The starting design is a 71-residue minibinder that rests its second, third and fourth helices against a bacterial FAD/FMN-containing dehydrogenase.

Target: MKKLLFSTLLLVATFANALNIGDSTPTFEIKDQFEKMHKISADAKTILVAESRGTSVIIREYLLTKDTDFLAKNKAHYIADISGMPSLISKFIALPKMKKYPFSILLVDEEQSKSFNTKDDKITVYTVTDGKVSNVKYIETTEELKAIFE

Starting binder: SLLDAILRPQVLRYLRENPAFAARIRRGIAASLREEGDDSEERVEQVVEEFIQQLVQLKRNGKFGIVLDLQ

In silico complex, binder last:
């Protein structure tokens, strides 16, 4: 029968996967709010992903209580998924505000955002071991965020 | 859309009531267009209108609060 059509359907299905336990972390470069390029490091331990305003405030306020290099020292990455934000809003409102923070905020575009799970009003926390996701959990409070690092 | 026509006056009122914010946004747009080599008054107004339409979009989707928090 039509093996080409069957192969095409399988290819489309594999595009839909966000990171789960056992998956390797992405290798694409992600631009921060200063337009510096980053990769998720090979020795990464933690990836924080936030989409909503409330969860982003929790992360940013926590990080402001820490040394500027706190993320690097903890082998952690902070990803903000602003891909759903209208482009002029992100350019003229969000980015100027984000530039006031001394730490890098990794800003994924629409395609990159597909690699990350999000839930409304939750922070996604990936635990990474040897370049692979070993745990995924969703948190929503400052106390839960402290528990990740302290 | 009909909802956008209702929401647009509310967005415009916000901008009138927050003139420092509105002025800052306009300056940012003008600076960006100058960097691209096309900062005519017509072009600035066109991008300002696009920005207003995107504010209306945020309000329609219940996400206008992001403007308040990021200001």
């Amino acid at each position: 029968m039509k093996k080409l059509l069957f192969s095409t359907l399988l290819l489309v299905a594999t595009f839909a996967n966000a990171l789960n336990i056992g998956d390797s972390t992405p290798t694409f470069e992600i631009k921060d709010q200063f337009e510096k390029m980053h990769k998720i490091s090979a020795d990464a331990k933690t990836i924080l992903v936030a989409e909503s305003r409330g969860t982003s405030v929790i992360i940013r306020e926590y990080l402001l209580t820490k040394d500027t290099d706190f993320l690097a020292k903890n082998k952690a990455h902070y990803i903000a998924d602003i891909s759903g934000m209208p482009s002029l809003i992100s350019k003229f409102i969000a980015l100027p505000k984000m530039k006031k923070y001394p730490f890098s905020i990794l800003l994924v575009d629409e395609e990159q955002s597909k690699s990350f799970n999000t839930k409304d009003d939750k922070i996604t926390v990936y635990t990474v071991t040897d370049g692979k996701v070993s745990n995924v959990k969703y948190i929503e409070t400052t106390e839960e965020l402290k528990a990740i690092f302290e | 859309s009909l909802l956008d026509a209702i929401l647009r006056p509310q967005v415009l009122r916000y901008l009138r009531e927050n003139p420092a914010f509105a002025a800052r946004i306009r300056r940012g747009i003008a600076a960006s267009l100058r960097e691209e080599g096309d900062d005519s008054e017509e072009r600035v107004e066109q991008v300002v209108e696009e920005f207003i339409q995107q504010l209306v979009q945020l309000k329609r989707n219940g996400k206008f609060g992001i403007v308040l928090d990021l200001q």

Binder helix 2 covers target Phe92, helix 3 lies along target Pro86, Leu88, Ile89 and Ile93, and helix 4 reaches target Arg53 and Lys97. All structures and binding effects here are computed and would need checking by experiment. Each variant is built on, and compared with, the best design so far, called the incumbent.

## Variant 1

Ser32→Tyr/Ile66→Asp is predicted to be neutral and is not kept. Tyr32 touches target Lys91 and Phe92 but gives up serine's hydrogen bond to Lys91. Asp66 loses target Met85 and forms a salt bridge with target Arg53, so gains and losses may cancel.

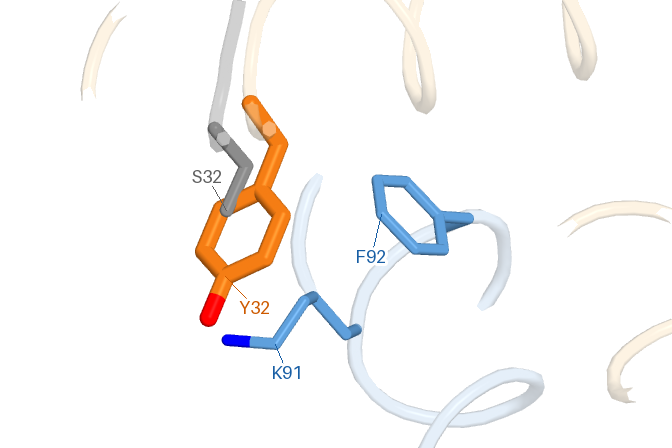
Ser32→Tyr beside target Lys91 and Phe92, with the old side chain gray, the new one orange and target residues blue. Each close-up shows one of several predicted models, with close polar atoms joined by dashes; only those that persist from model to model count as bonds in the text.

## Variant 2

Gln54→Leu/Ile66→Leu is predicted to bind far worse, with no reliable placement on the target. Gln54 had hydrogen-bonded to the backbone of target Leu88 and Ile89, which leucine's side chain cannot do. That is a plausible cause, although reshaping Ile66 beside target Arg53 and Met85 may contribute.

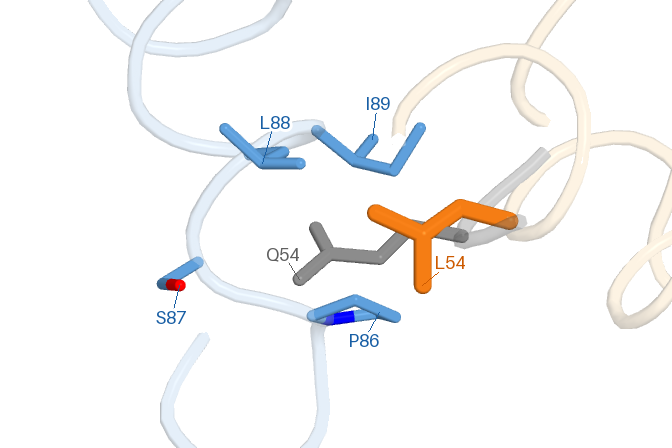
Gln54→Leu beside target Pro86, Ser87, Leu88 and Ile89.

## Variant 3

With Ile25→Leu/Glu50→Pro, predicted affinity falls sharply. Position 25 moves from target Phe92 to Ile93, Pro50 meets target Leu88, and binder Ser32 loses its hydrogen bond to target Lys91. Proline lacks a backbone amide hydrogen and may distort helix 3.

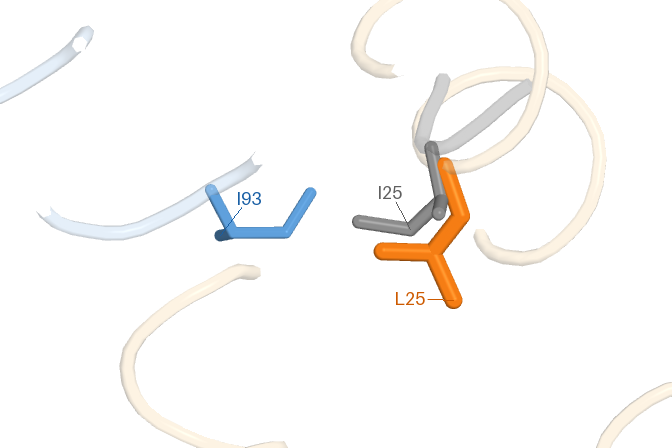
Ile25→Leu near target Ile93, with the old binder overlaid on the new pose.

## Variant 4

Phe21→Ile/Leu70→Arg is predicted to be deleterious. Both original side chains touched target Ile93, and neither replacement does. Arg70 also brings a positive charge close to target Arg53, suggesting repulsion on top of lost hydrophobic contact.

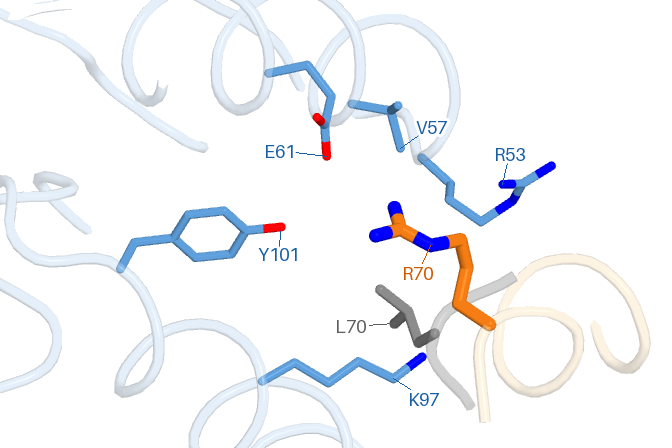
Leu70→Arg near target Arg53 and Lys97, with the old binder overlaid on the new pose.

## Variant 5

Gly28→Asp/Gly65→Asp is predicted to bind better and becomes the incumbent. Asp28 rests on target Phe92, which glycine only grazed, and binder Arg24 gains a hydrogen bond to that residue's backbone. Asp65 lies against target Arg53, where glycine made a backbone hydrogen bond. Added surface and complementary charge may both help, but neither swap can be credited alone.

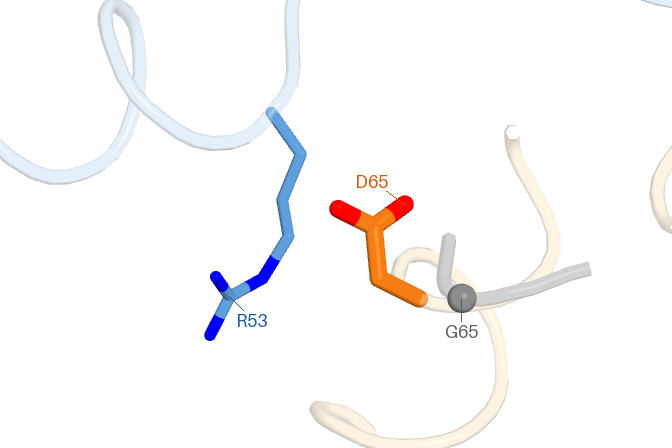
Gly65→Asp beside target Arg53.

## Variant 6

Ile25→Phe/Gln54→Met makes the modelled interaction much weaker. Despite its size, Phe25 loses isoleucine's contact with target Phe92. Met54 still covers target Pro86, Leu88 and Ile89 but makes no hydrogen bonds to their backbone, suggesting that filling this space is insufficient.

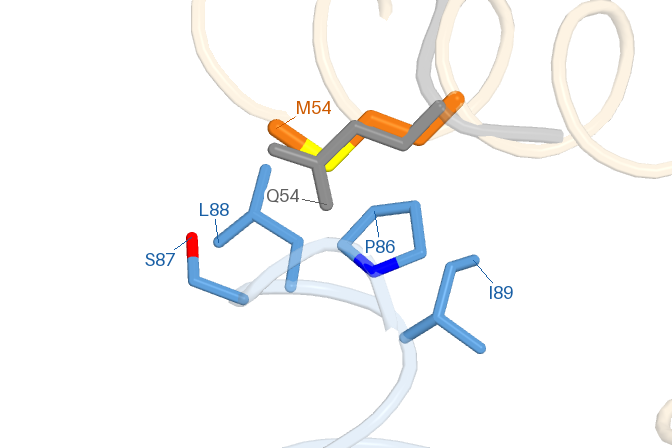
Gln54→Met beside target Pro86, Ser87, Leu88 and Ile89.

## Variant 7

Val47→Ile/Leu55→Lys is far less likely to bind, by the model. The new residues still touch target Leu88 and Ile89, respectively, but the binder shifts and its Asp69 loses the salt bridge to target Arg53. Placing a charged lysine against a hydrophobic side chain is probably costly.

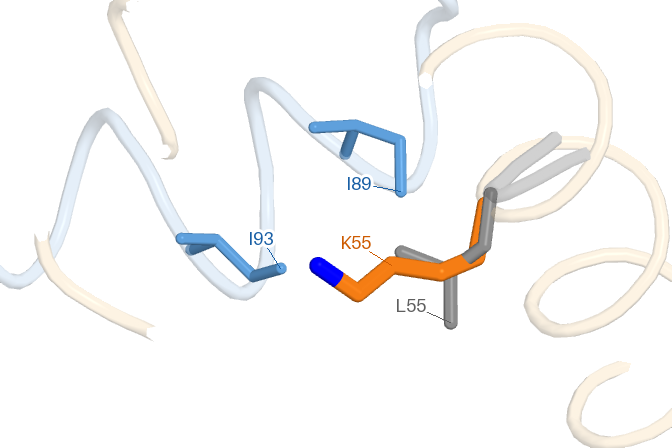
Leu55→Lys beside target Ile89 and Ile93.

## Variant 8

Predicted affinity falls with Arg24→Ala/Phe51→Tyr. Alanine removes the hydrogen bond to the backbone of target Phe92, and binder Ile25 also loses touch with that residue. Tyr51 retains the contacts with target Leu88, Ile89 and Ile93, though its hydroxyl may suit these nonpolar surroundings poorly.

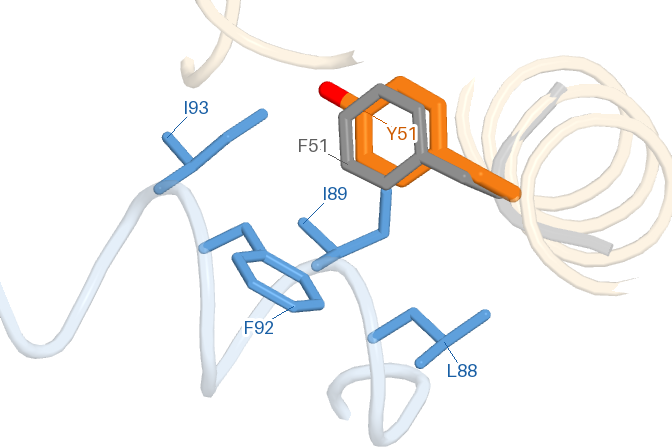
Phe51→Tyr among target Leu88, Ile89, Phe92 and Ile93.

## Variant 9

Ser32→Thr/Leu58→Asp is predicted to be strongly deleterious. Thr32 loses the hydrogen bond to target Lys91, while Asp58 keeps target Pro86 but leaves Ile89. The binder repositions, shedding contacts at its Phe21, Arg24 and Ile25. A carboxylate is likely a poor substitute for leucine on this hydrophobic patch.

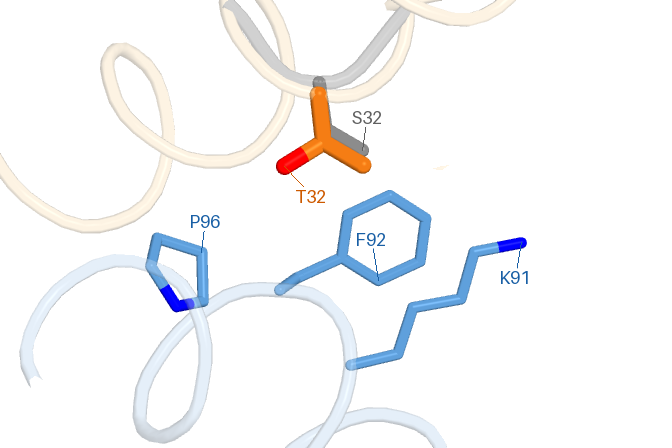
Ser32→Thr near target Lys91 and Phe92, with the old binder overlaid on the new pose.

## Variant 10

With Phe21→Pro/Glu50→Met, predicted affinity rises, and both swaps join the incumbent. Met50 settles against target Leu88, which glutamate hardly reached, plausibly extending the hydrophobic interface. Pro21 gives up target Ile93 and binder Arg24 loses its hydrogen bond, but binder Ile66 now meets target Ile89 and Ile93, and binder Leu68 meets target Arg53. Whether proline helps or is merely tolerated is unresolved.

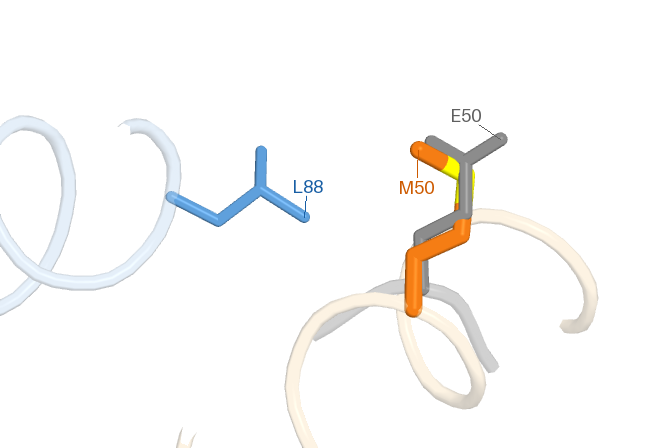
Glu50→Met beside target Leu88.

## Variant 11

Asp28→Gly/Asp65→Glu is predicted to bind much worse. Gly28 scarcely reaches target Phe92, and Glu65 loses the contact and backbone hydrogen bond that the incumbent's Asp65 makes with target Arg53. Charge alone therefore seems insufficient to hold that contact, although either swap could drive the decline.

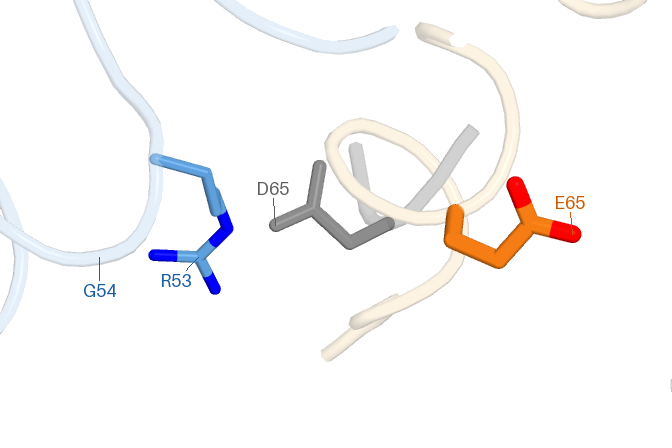
Asp65→Glu beside target Arg53 and Gly54.

## Variant 12

By the model, Ile29→Thr/Leu70→Ile is far less likely to bind, and its bound arrangement is uncertain. In the incumbent, Ile29 touches target Phe92 and Leu70 touches target Ile93. Smaller, polar threonine and differently branched isoleucine may fit poorly, but there are no dependable new contacts to confirm this.

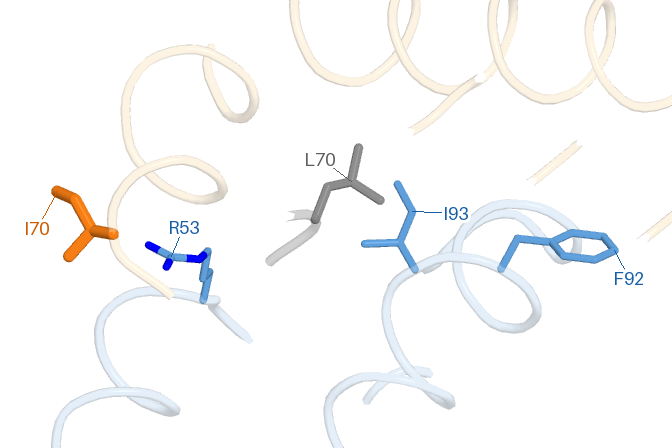
Leu70→Ile near target Arg53, Phe92 and Ile93, with the variant overlaid on the earlier pose.

## Variant 13

The modelled interaction gets much weaker with Leu58→Phe/Ile66→Gln. Phe58 trades target Ile89 for Met85, and Gln66 abandons target Ile89 and Ile93. The binder shifts, and its Gln54 loses the hydrogen bond to the target Ile89 backbone. Together, the swaps appear to loosen the fit around that isoleucine.

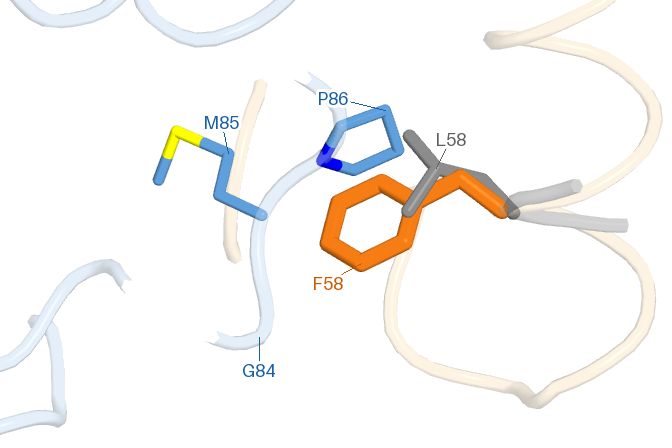
Leu58→Phe near target Met85 and Pro86, with the old binder overlaid on the new pose.

## Variant 14

Glu36→Arg/Gln54→Leu is predicted to bind far worse and yields no trustworthy complex. Glu36 only brushed target Lys91, though arginine there could be repelled. Leucine again removes the amide at position 54, strengthening the inference that its hydrogen bonds matter.

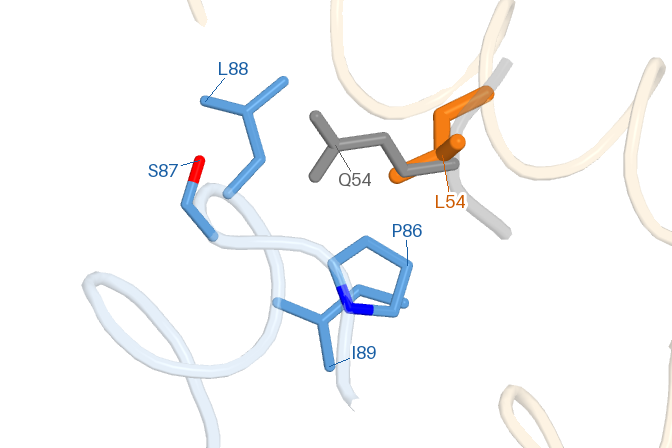
Gln54→Leu alongside target Pro86 through Ile89.

## Variant 15

Predicted affinity falls steeply with Leu55→Val/Asp65→Trp. The shorter valine nearly loses target Ile89. Trp65 still touches target Arg53 but lacks aspartate's charge and backbone hydrogen bond. Binder Ile66 also moves from target Ile89 and Ile93 to Met85, perhaps displaced by its bulky neighbor.

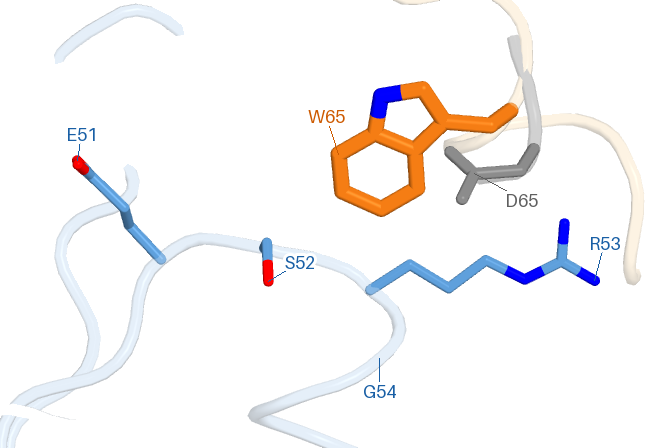
Asp65→Trp beside target Glu51, Ser52, Arg53 and Gly54.

## Variant 16

Asp28→Met/Gln54→Arg is predicted to be highly deleterious, leaving no credible binding position. Asp28 had rested on target Phe92, and Gln54 had bonded to the target backbone. Arginine can donate hydrogen bonds too, but it may be too long or too charged for glutamine's site.

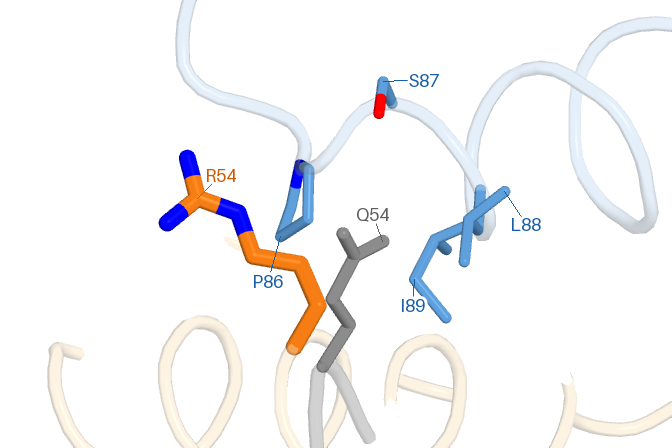
Gln54→Arg near target Pro86 through Ile89, with the variant overlaid on the earlier pose.

## Variant 17

Asp28→Arg/Met50→Phe greatly weakens the modelled interaction. Arg28 stays on target Phe92 and adds a hydrogen bond to its backbone, but Phe50 only skims target Leu88. Binder Gln54 loses its bond to target Ile89, and binder Asp69 sits less closely against target Arg53. These losses seem to outweigh the new bond.

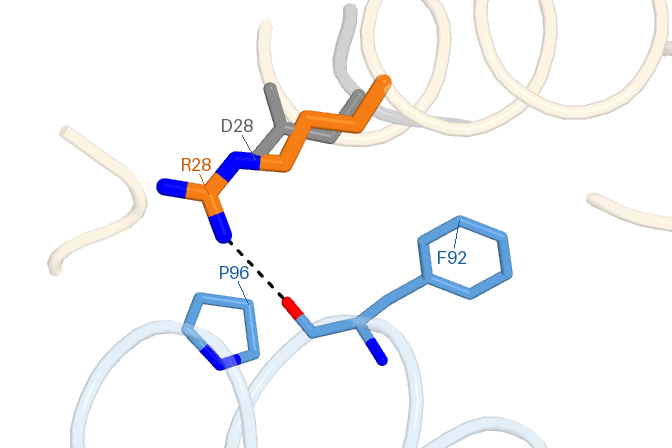
Asp28→Arg beside target Phe92 and Pro96.

## What the target wants

The best design carries Phe21→Pro/Gly28→Asp/Glu50→Met/Gly65→Asp. It is predicted to bind far better than the start, with a confidently modelled interface.

Final binder: SLLDAILRPQVLRYLRENPAPAARIRRDIAASLREEGDDSEERVEQVVEMFIQQLVQLKRNGKFDIVLDLQ

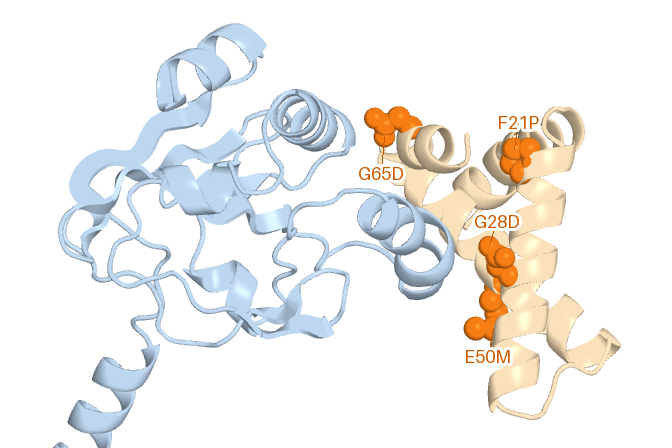
The final complex, with the target pale blue, the binder pale orange and side chains that differ from the start as orange spheres.

Because the swaps came in pairs, preferences at single positions remain inferences. The predictions favor a hydrophobic face over target Pro86, Leu88, Ile89 and Ile93, supplied by binder Val47, Met50, Phe51, Leu55, Leu58, Ile66 and Leu70. Within that face, they favor glutamine at 54, whose amide bonds to the target backbone.

On one flank, binder Asp28 and Ile29 cover target Phe92, while the small Ser32 hydrogen-bonds to target Lys91. On the other, short acidic side chains at binder positions 65 and 69 complement target Arg53. The predictions argue against replacing binder Gln54, putting charge at 55 or 58, placing proline at 50, or bringing a positive side chain near target Arg53.